# Designing a minibinder for a Nocardia ANTAR domain protein

The binding site on this ANTAR domain-containing protein from Nocardia poses a problem of mixed chemistry. Its helices, strands and loops present nonpolar side chains among arginines, acids and other polar groups. A binder must cover the greasy surface without stranding charges away from water.

Target sequence: MVGSQEVPVDERSGGRLEAAVAAIGRPRRADDWGYQVCVACRDVLTGVDSVAVALHSAGAVVEVIGYSDSVAEQIEDVEMVLGEGPGFTAFTTGDTVRARAGTKDFERWPMYANEVARLGLCAVVALPLRVGGIRIGALDLYRCEPGDVPARAEIDATLLADLISYTLLEGLVARAPGAVPIATTHRDVNMATGVVAARMGIPLDEAFLRLRAFAFATNSPLLDVARSVLERRVDLDGASE

Starting binder, 75 residues: DDDDDDDSKKKKLLKMKEKIDDKIEVAREKVLKKLSSSDDDDDDDDELQELINALINLIRQYIRLSYVLEYLLNR

The predicted pose of the binder on its target:
């Protein structure tokens, strides 16, 4: 992008696209940066119902930067917990992933497919977030009505993904961890993970797995379990409090 | 004389957080050096990719340790 300083294409409803670009350019340490970016993307991308942005790394590790609404949050939670899905595939391949629920497209992720069907997911486009050949995450576009994500939305999203990628990479290489907008969309889950780790004297990754196992065992959303741990209503070592 | 396990855990976690912060700075410098190198441009996206992956993982660990310390301070 550096060699091309051309402005985004504006042959459409330019005011909404400009709003999405402006949201991406906000200070990255604002608590709601990820939310505002995802909402702005959703608003400009006709036919897209929910949007999420996530960082990925090796080993199917996901950190959600933001989501536009509770549907996106729930779908991202499925991918984060299962370690499979369209966003992870877009990250690992560096290629855009397009999949339609209830078709062979979802056979790549059988556990993911089973879980997101309950959330009403009909189609997904996951775009890799990358700068040149360097991959850092995914921009996930969710459609909850019959039909594919429109091709025009995918074209616009490709431009937005480039801007998001540059902004996130700048944050990663900036001074001090506070410059990274990885804050807070899963704050309660991360805090509960830390609480479990500290109470049980176990590594953070093991603590997360136990939190997840409890959520599966009790058929509860992971966020609800995390909040119960933080409010001291549940102790994963078995004792109720 | 309340040598509470929590205080000992706080000190250990603060040391870990400092060590991870130092590693983040080293990783950041490696990424910046690789991004600015004009010499080995084809040297390879794979190496830069691995440096970025490591940096993301270190930042994630730092953030999770910060949550644990916040919990211990506010209990």
């Amino acid at each position: 992008m550096v060699g091309s300083q051309e402005v985004p294409v504006d042959e459409r409803s330019g005011g909404r696209l400009e709003a999405a670009v402006a949201a991406i350019g906000r200070p990255r340490r604002a608590d709601d940066w990820g939310y505002q970016v995802c909402v702005a993307c959703r608003d400009v991308l006709t036919g897209v119902d929910s949007v999420a942005v996530a960082l990925h790394s090796a080993g199917a590790v996901v950190e959600v930067i933001g989501y536009s609404d509770s549907v996106a949050e729930q779908i991202e939670d499925v991918e984060m917990v299962l370690g499979e899905g369209p966003g992870f595939t877009a990250f690992t391949t560096g290629d855009t992933v397009r999949a339609r629920a209830g078709t062979k497209d979802f056979e790549r992720w059988p556990m993911y497919a089973n879980e997101v069907a309950r959330l009403g997911l009909c189609a997904v486009v996951a775009l890799p977030l990358r700068v040149g050949g360097i991959r850092i995450g995914a921009l996930d576009l969710y459609r909850c009505e019959p039909g594919d994500v429109p091709a025009r939305a995918e074209i616009d999203a490709t431009l937005l993904a480039d801007l998001i990628s540059y902004t996130l990479l700048e944050g990663l290489v900036a001074r001090a961890p506070g410059a990274v907008p990885i804050a807070t969309t899963h704050r309660d889950v991360n805090m509960a993970t830390g609480v479990v780790a500290a109470r049980m004297g176990i590594p953070l990754d093991e603590a997360f797995l136990r939190l997840r196992a409890f959520a599966f065992a009790t058929n509860s959303p992971l966020l609800d379990v995390a909040r119960s741990v933080l409010e001291r209503r549940v102790d994963l070592d078995g004792a109720s409090e | 004389d309340d040598d509470d396990d929590d205080d000992s855990k706080k000190k250990k976690l603060l040391k870990m957080k400092e060590k991870i912060d130092d590693k983040i700075e080293v990783a950041r410098e490696k990424v910046l050096k690789k991004l600015s190198s004009s010499d080995d441009d084809d040297d390879d996206d794979d190496e830069l990719q691995e440096l970025i992956n490591a940096l993301i993982n270190l930042i994630r660990q730092y953030i999770r340790l910060s949550y644990v310390l916040e919990y211990l301070l506010n209990r």

All structures and binding effects here are computed, and none is measured by experiment. Each trial mutates the best design so far, called the parent. Mutations always refer to the binder.

## Trial 1

Problem: The starting design has no reliable pose, so its contacts are unknown. What follows from I24L and L32M in helix 1, together with L48Y in helix 2?

Solution: Predicted binding is weaker, and the parent stays. The variant also lacks a reliable pose, so contacts cannot explain the result.

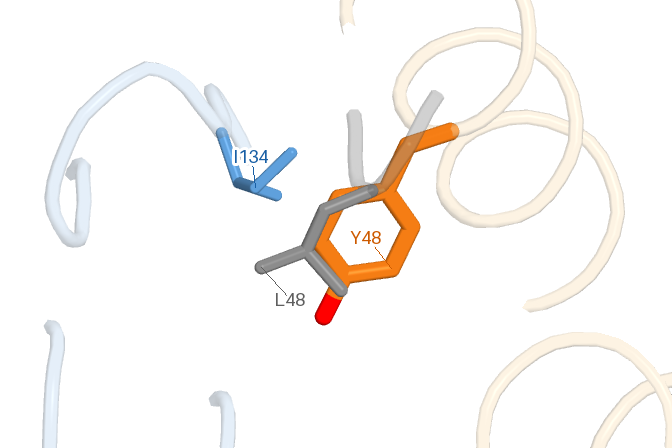
L48Y near target Ile134, with the old side chain gray, the new one orange and target residues blue. Dashes in these pictures mark polar contacts in a single prediction; a bond that most other predictions lack is treated as absent in the text.

## Trial 2

Problem: Q49Y replaces a helix 2 amide, whose partners are unknown, with an aromatic ring. How does the design fare?

Solution: It is less likely to bind, by the model, and is dropped. Its placement remains uncertain, leaving no structural explanation.

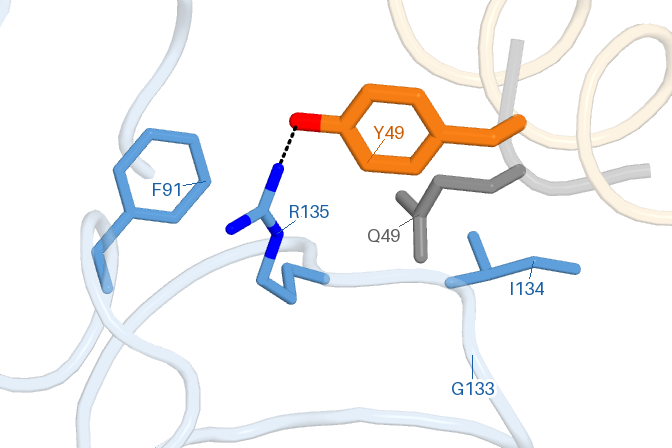
Q49Y with target Phe91, Gly133, Ile134 and Arg135.

## Trial 3

Problem: V68G removes a branched side chain from helix 2 of the still unplaced binder. What is the effect?

Solution: The modelled interface improves, and this variant becomes the parent. It now has a credible pose, with Gly68 grazing target Met191, Gly194 and Val195. Glycine usually destabilizes helices, but here losing the side chain probably lets the binder lie close against the target's helix.

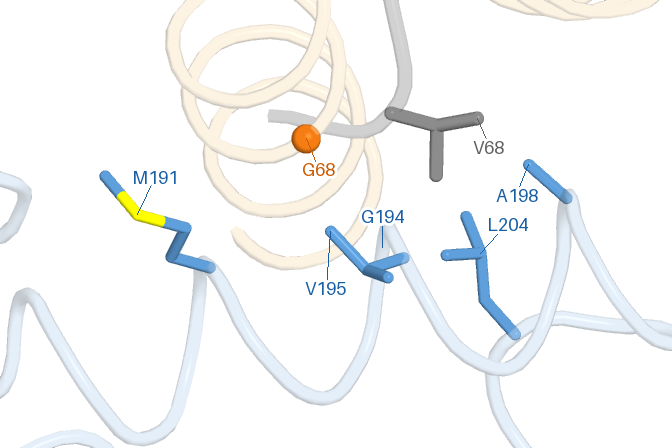
V68G with target Met191, Gly194, Val195, Ala198 and Leu204.

## Trial 4

Problem: Binder Arg64, in helix 2, hydrogen-bonds to target Asn190 and rests against Asn190, Thr193 and Phe208. What does R64F do?

Solution: Predicted affinity increases, and R64F is carried forward. Phe64 gives up the hydrogen bond but keeps the packing and adds target Leu204. This largely nonpolar patch probably suits a ring better than a charge. Elsewhere, binder Asn57 gains a hydrogen bond to target Ser57, while binder Tyr67 loses one to the backbone of target Thr184.

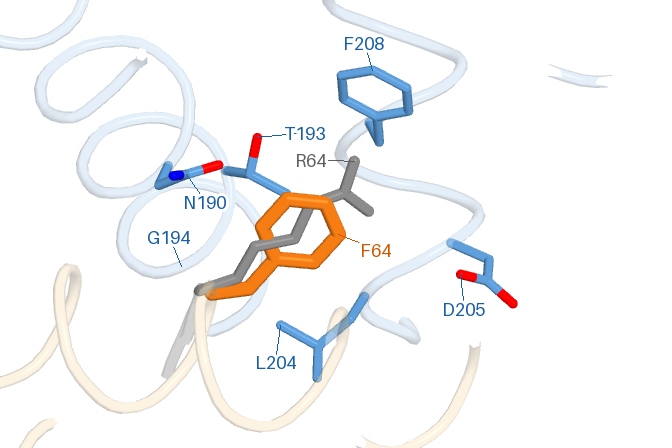
R64F with target Asn190, Thr193, Leu204 and Phe208.

## Trial 5

Problem: In helix 2, Asn57 hydrogen-bonds to target Ser57, and Ile59 brushes target Leu172. Tyr71 lies against target Met191, Val195 and Leu230, hydrogen-bonding to the Leu230 backbone. How do N57Y, I59Q and Y71Q fare together?

Solution: The combination is computed to be unfavorable and is discarded. Tyr57 hydrogen-bonds to target Asp205 instead, and Gln59 to the target Leu172 backbone, but Gln71 no longer reaches Leu230. Lost aromatic coverage may outweigh the new bonds, though no mutation is tested alone.

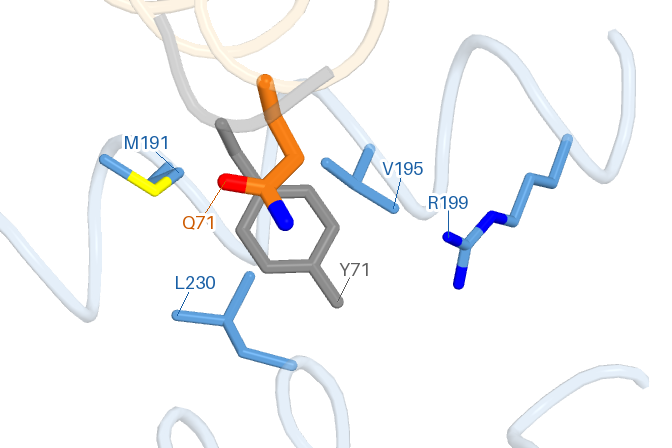
Y71Q with target Met191, Val195, Arg199 and Leu230.

## Trial 6

Problem: Binder Ile63 contacts target Asn190, and Phe64 covers target Asn190, Thr193, Leu204 and Phe208. What comes of I63N with F64W?

Solution: Predicted binding is essentially unchanged, so the parent stays. Trp64 keeps the patch, reaches target Asp205 and hydrogen-bonds to Asn190, while Asn63 makes only glancing contacts. A larger ring seems to fit, although a gain at one position could mask a loss at the other.

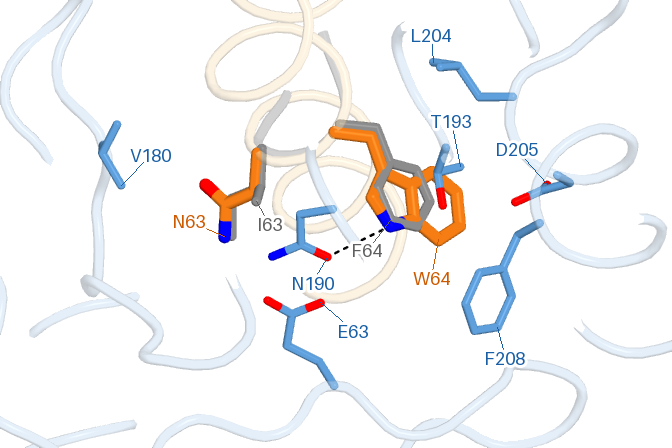
F64W and I63N with target Glu63, Val180, Asn190, Thr193, Leu204, Asp205 and Phe208.

## Trial 7

Problem: Binder Phe64 occupies that same patch, while Glu70 forms a salt bridge with target Arg187 and leans on target Met191. What is the effect of F64E with E70D?

Solution: The modelled interface deteriorates, and neither mutation is kept. Glu64 loses Phe208, and the shorter Asp70 has no lasting partner. A carboxylate on a nonpolar patch is a plausible cost, but its share cannot be separated from the lost salt bridge.

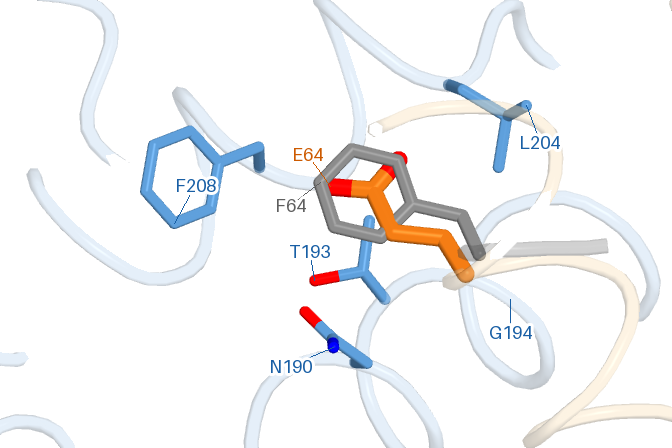
F64E with target Asn190, Thr193, Leu204 and Phe208.

## Trial 8

Problem: Leu13 in helix 1 touches target Ala198. In helix 2, Ile52 meets target Ile134 and Leu169, and Tyr67 meets target Thr184, Arg187, Asn190 and Met191. What follows from L13M, I52E and Y67R?

Solution: Predicted binding is far weaker, and the parent stands. The model can no longer place the binder reliably. Glu52 would bring charge to a greasy surface, and Arg67 could repel target Arg187. Either might contribute, and L13M cannot be excluded.

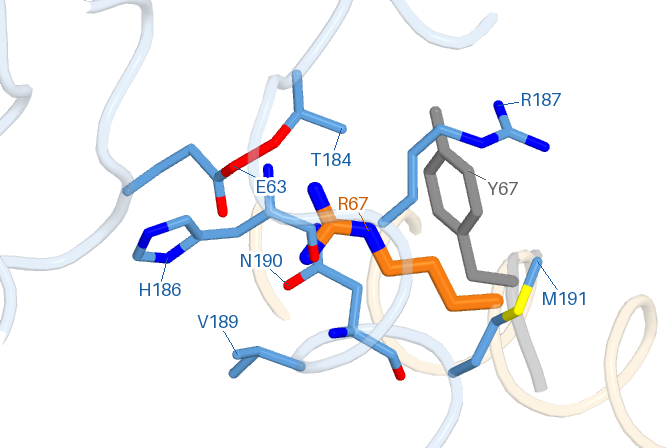
Y67R, with the variant overlaid on the parent's pose, beside target Thr184, His186, Arg187, Asn190 and Met191.

## Trial 9

Problem: Binder Leu65 rests on target Leu204, and Glu70 contacts target Arg187 and Met191. How does the design respond to L65K with E70V?

Solution: Predicted affinity decreases sharply, so both are rejected. No trustworthy pose remains. Lysine would put a charge against Leu204, and valine cannot form the salt bridge, but this trial does not apportion the loss.

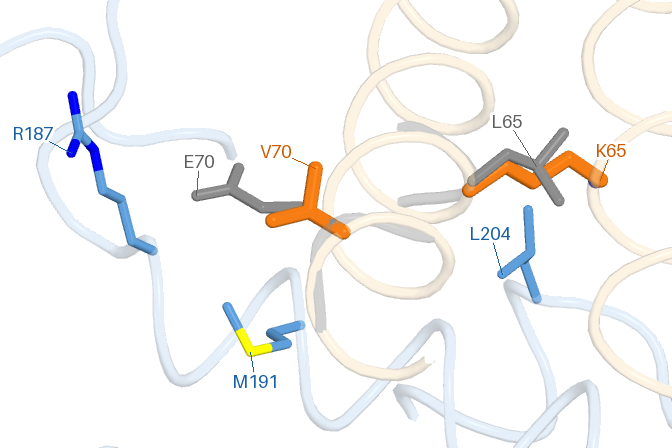
E70V and L65K with target Arg187, Met191 and Leu204.

## Trial 10

Problem: Binder Arg60 touches target Val62 and Phe208 and hydrogen-bonds to the Val62 backbone. Tyr67 lies against target Thr184, Arg187, Asn190 and Met191, and Tyr71 against target Met191, Val195 and Leu230. What do R60V, Y67D and Y71W do?

Solution: The set is computed to be favorable and gives the new parent. Val60 contacts target Val61 and Glu63. Asp67 forms a salt bridge with Arg187 and a hydrogen bond to Asn190. Trp71 keeps the tyrosine's packing partners without its bond to the Leu230 backbone. An acid among polar groups and a broad ring on nonpolar ones both make chemical sense, but the credit is shared.

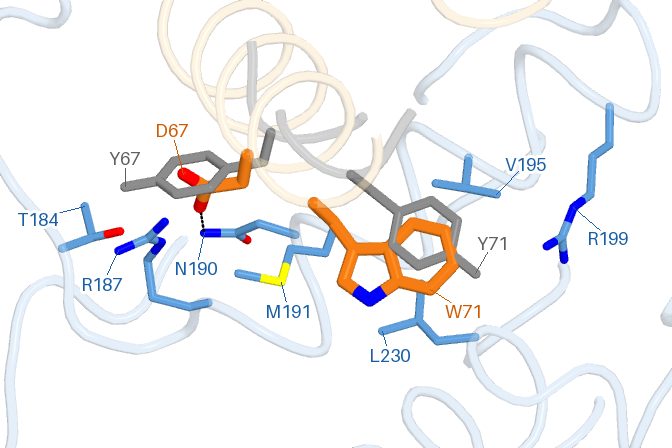
Y67D and Y71W with target Thr184, Arg187, Asn190, Met191, Val195 and Leu230.

## Trial 11

Problem: Val26 in helix 1 has no persistent target contact, and Leu65 in helix 2 touches target Leu204. What results from V26I with L65I?

Solution: The design is more likely to bind, by the model, and both mutations are retained. Ile26 still lacks a partner, Ile65 still touches Leu204, and some contacts elsewhere disappear. The contacts do not explain the gain.

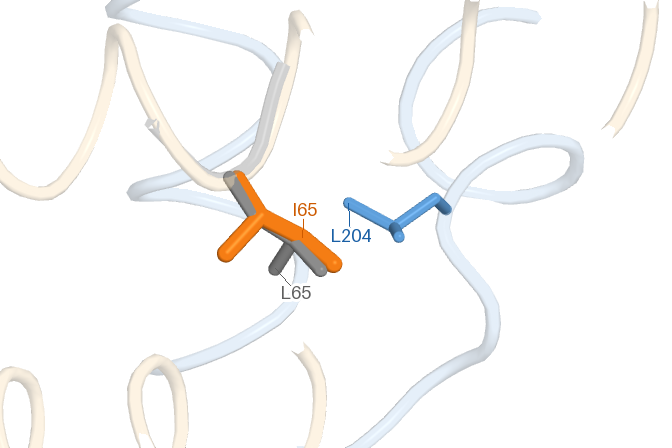
L65I with target Leu204.

## Trial 12

Problem: In helix 1, Lys9 touches target Ala198 and Arg199, near target Arg232. Arg28, near target Arg175, rests on target Val173 and hydrogen-bonds to the backbones of target Leu172 and Ala179. Tyr62 in helix 2 contacts target Val180. What about K9A, R28Q and Y62L together?

Solution: Predicted binding is stronger, and all three pass to the new parent. Ala9 keeps Ala198, and Leu62 keeps Val180. Gln28 keeps Val173 and hydrogen-bonds to the backbones of target Leu172 and Ala174. Binder Asp6 also gains a salt bridge with Arg199. Less repulsion from target arginines is a likely reason, though no mutation is isolated.

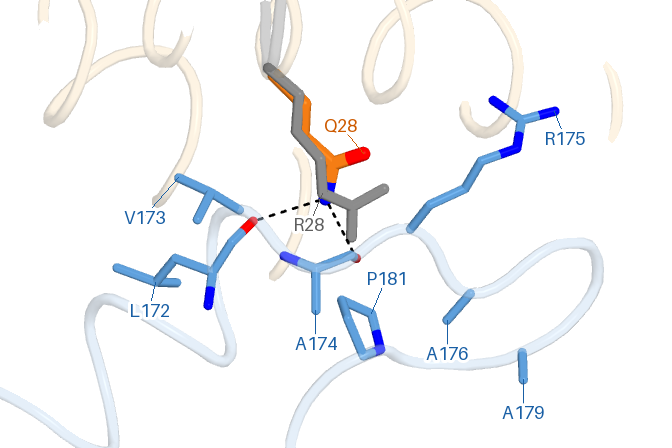
R28Q with target Leu172, Val173, Ala174, Arg175 and Ala179.

## Trial 13

Problem: In this parent, binder Glu70 touches target His186 and hydrogen-bonds to it. What does E70I do?

Solution: Predicted affinity holds about level, and the parent stays. Ile70 only skims target His186 and Met191, and binder Trp71 loses target Val195. The acid appears dispensable here. That points toward the changes at 64 and 65 in trials 7 and 9, although those trials had a different parent.

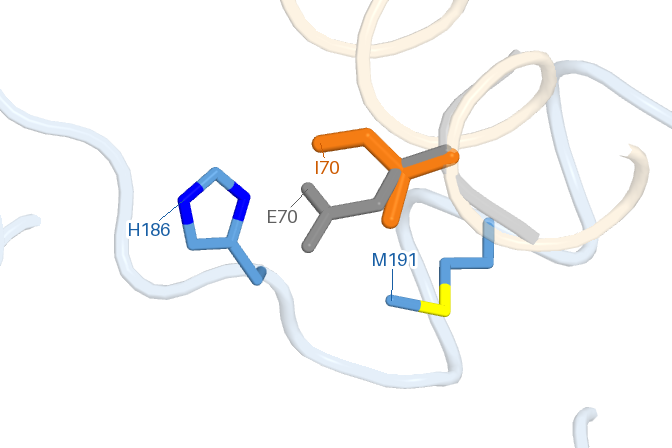
E70I with target His186 and Met191.

## Trial 14

Problem: Binder Leu62 sits against target Val180. What is the effect of moving its branch point with L62I?

Solution: The modelled interface is about as good as before, and the mutation is not adopted. Ile62 also contacts Val180, which seems to accept either shape. Elsewhere, binder Glu25 loses its salt bridge with target Arg175.

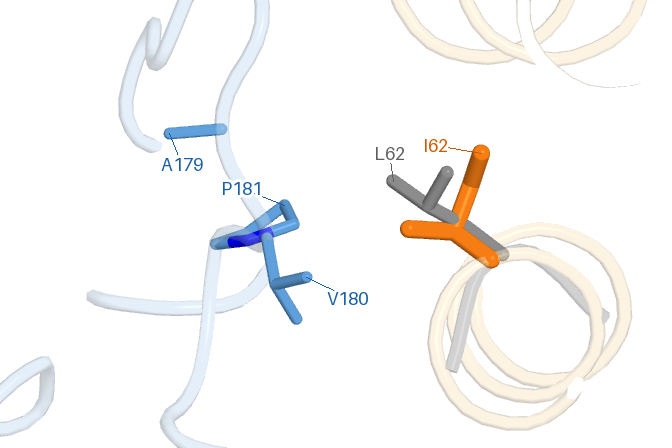
L62I with target Ala179, Val180 and Pro181.

## Trial 15

Problem: Glu25 in helix 1 forms a salt bridge with target Arg175. How does E25N fare?

Solution: The change is computed to be roughly neutral, so Glu25 remains. Asn25 makes only faint contact with Arg175. The salt bridge probably adds little, as is common when water competes for both charges.

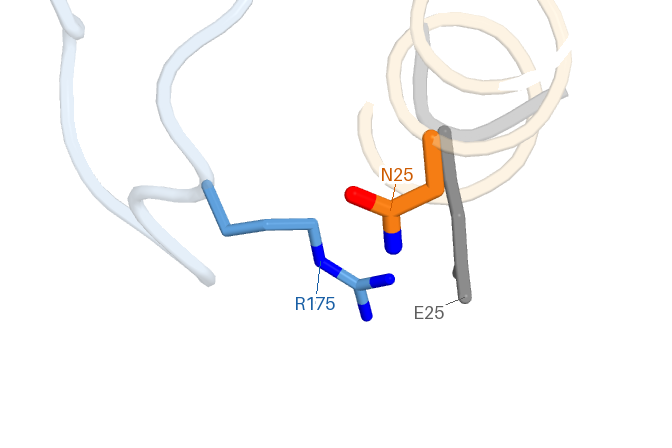
E25N with target Arg175.

## Trial 16

Problem: Leu32 in helix 1 rests on target Val173, and Leu72 in helix 2 on target Val195. What follows from L32F with L72H?

Solution: Predicted affinity decreases, and the parent is kept. Phe32 leaves Val173 and just grazes target Arg175, while His72 scarcely meets Val195. Looser nonpolar packing is the likely cost, at either position or both.

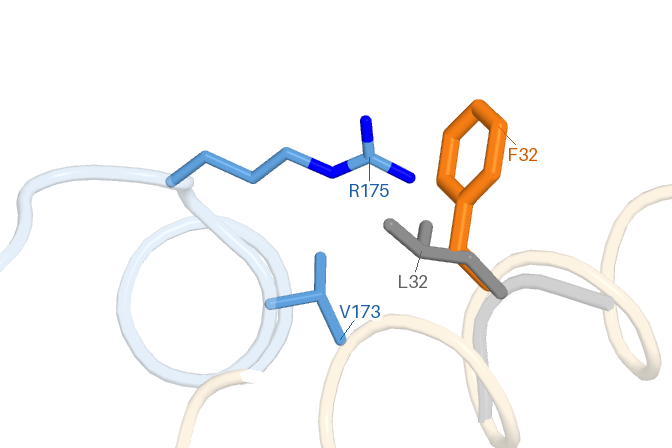
L32F with target Val173 and Arg175.

## The best design

The trial 12 variant is the best overall, with a confidently modelled interface and far stronger predicted binding than the start. It carries K9A, V26I, R28Q, R60V, Y62L, R64F, L65I, Y67D, V68G and Y71W.

Final binder: DDDDDDDSAKKKLLKMKEKIDDKIEIAQEKVLKKLSSSDDDDDDDDELQELINALINLIVQLIFISDGLEWLLNR

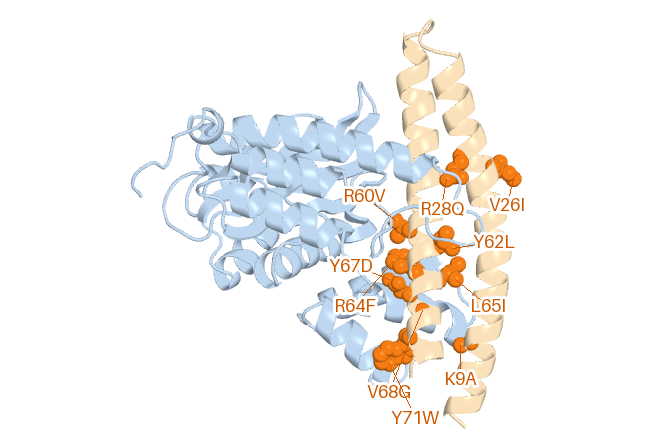
The final complex, with the target pale blue, the binder pale orange and side chains that differ from the start as orange spheres.

## What this target wants

The predictions favor an interface carried mainly by binder helix 2. The clearest evidence, from single mutations, supports glycine at 68, facing target Gly194, and phenylalanine at 64, on target Leu204 and Phe208.

Combined mutations suggest a large aromatic at 71, over target Met191, Val195 and Leu230, and aspartate at 67, which finally hydrogen-bonds to target Thr184, His186 and Asn190. They also support aliphatic side chains at 52, 65, 32 and 72, against target Ile134, Leu204, Val173 and Val195, respectively.

In helix 1, the model favors neutral residues at 9 and 28, near target arginines, while binder Asp2 and Asp6 pair with target Arg232. Positions 25, 62 and 70 tolerate the single substitutions tried.

The predictions argue against valine's bulk at 68, charges on the nonpolar patches facing 52, 64 and 65, and positive side chains at 9, 28 and 67, beside the target's arginines.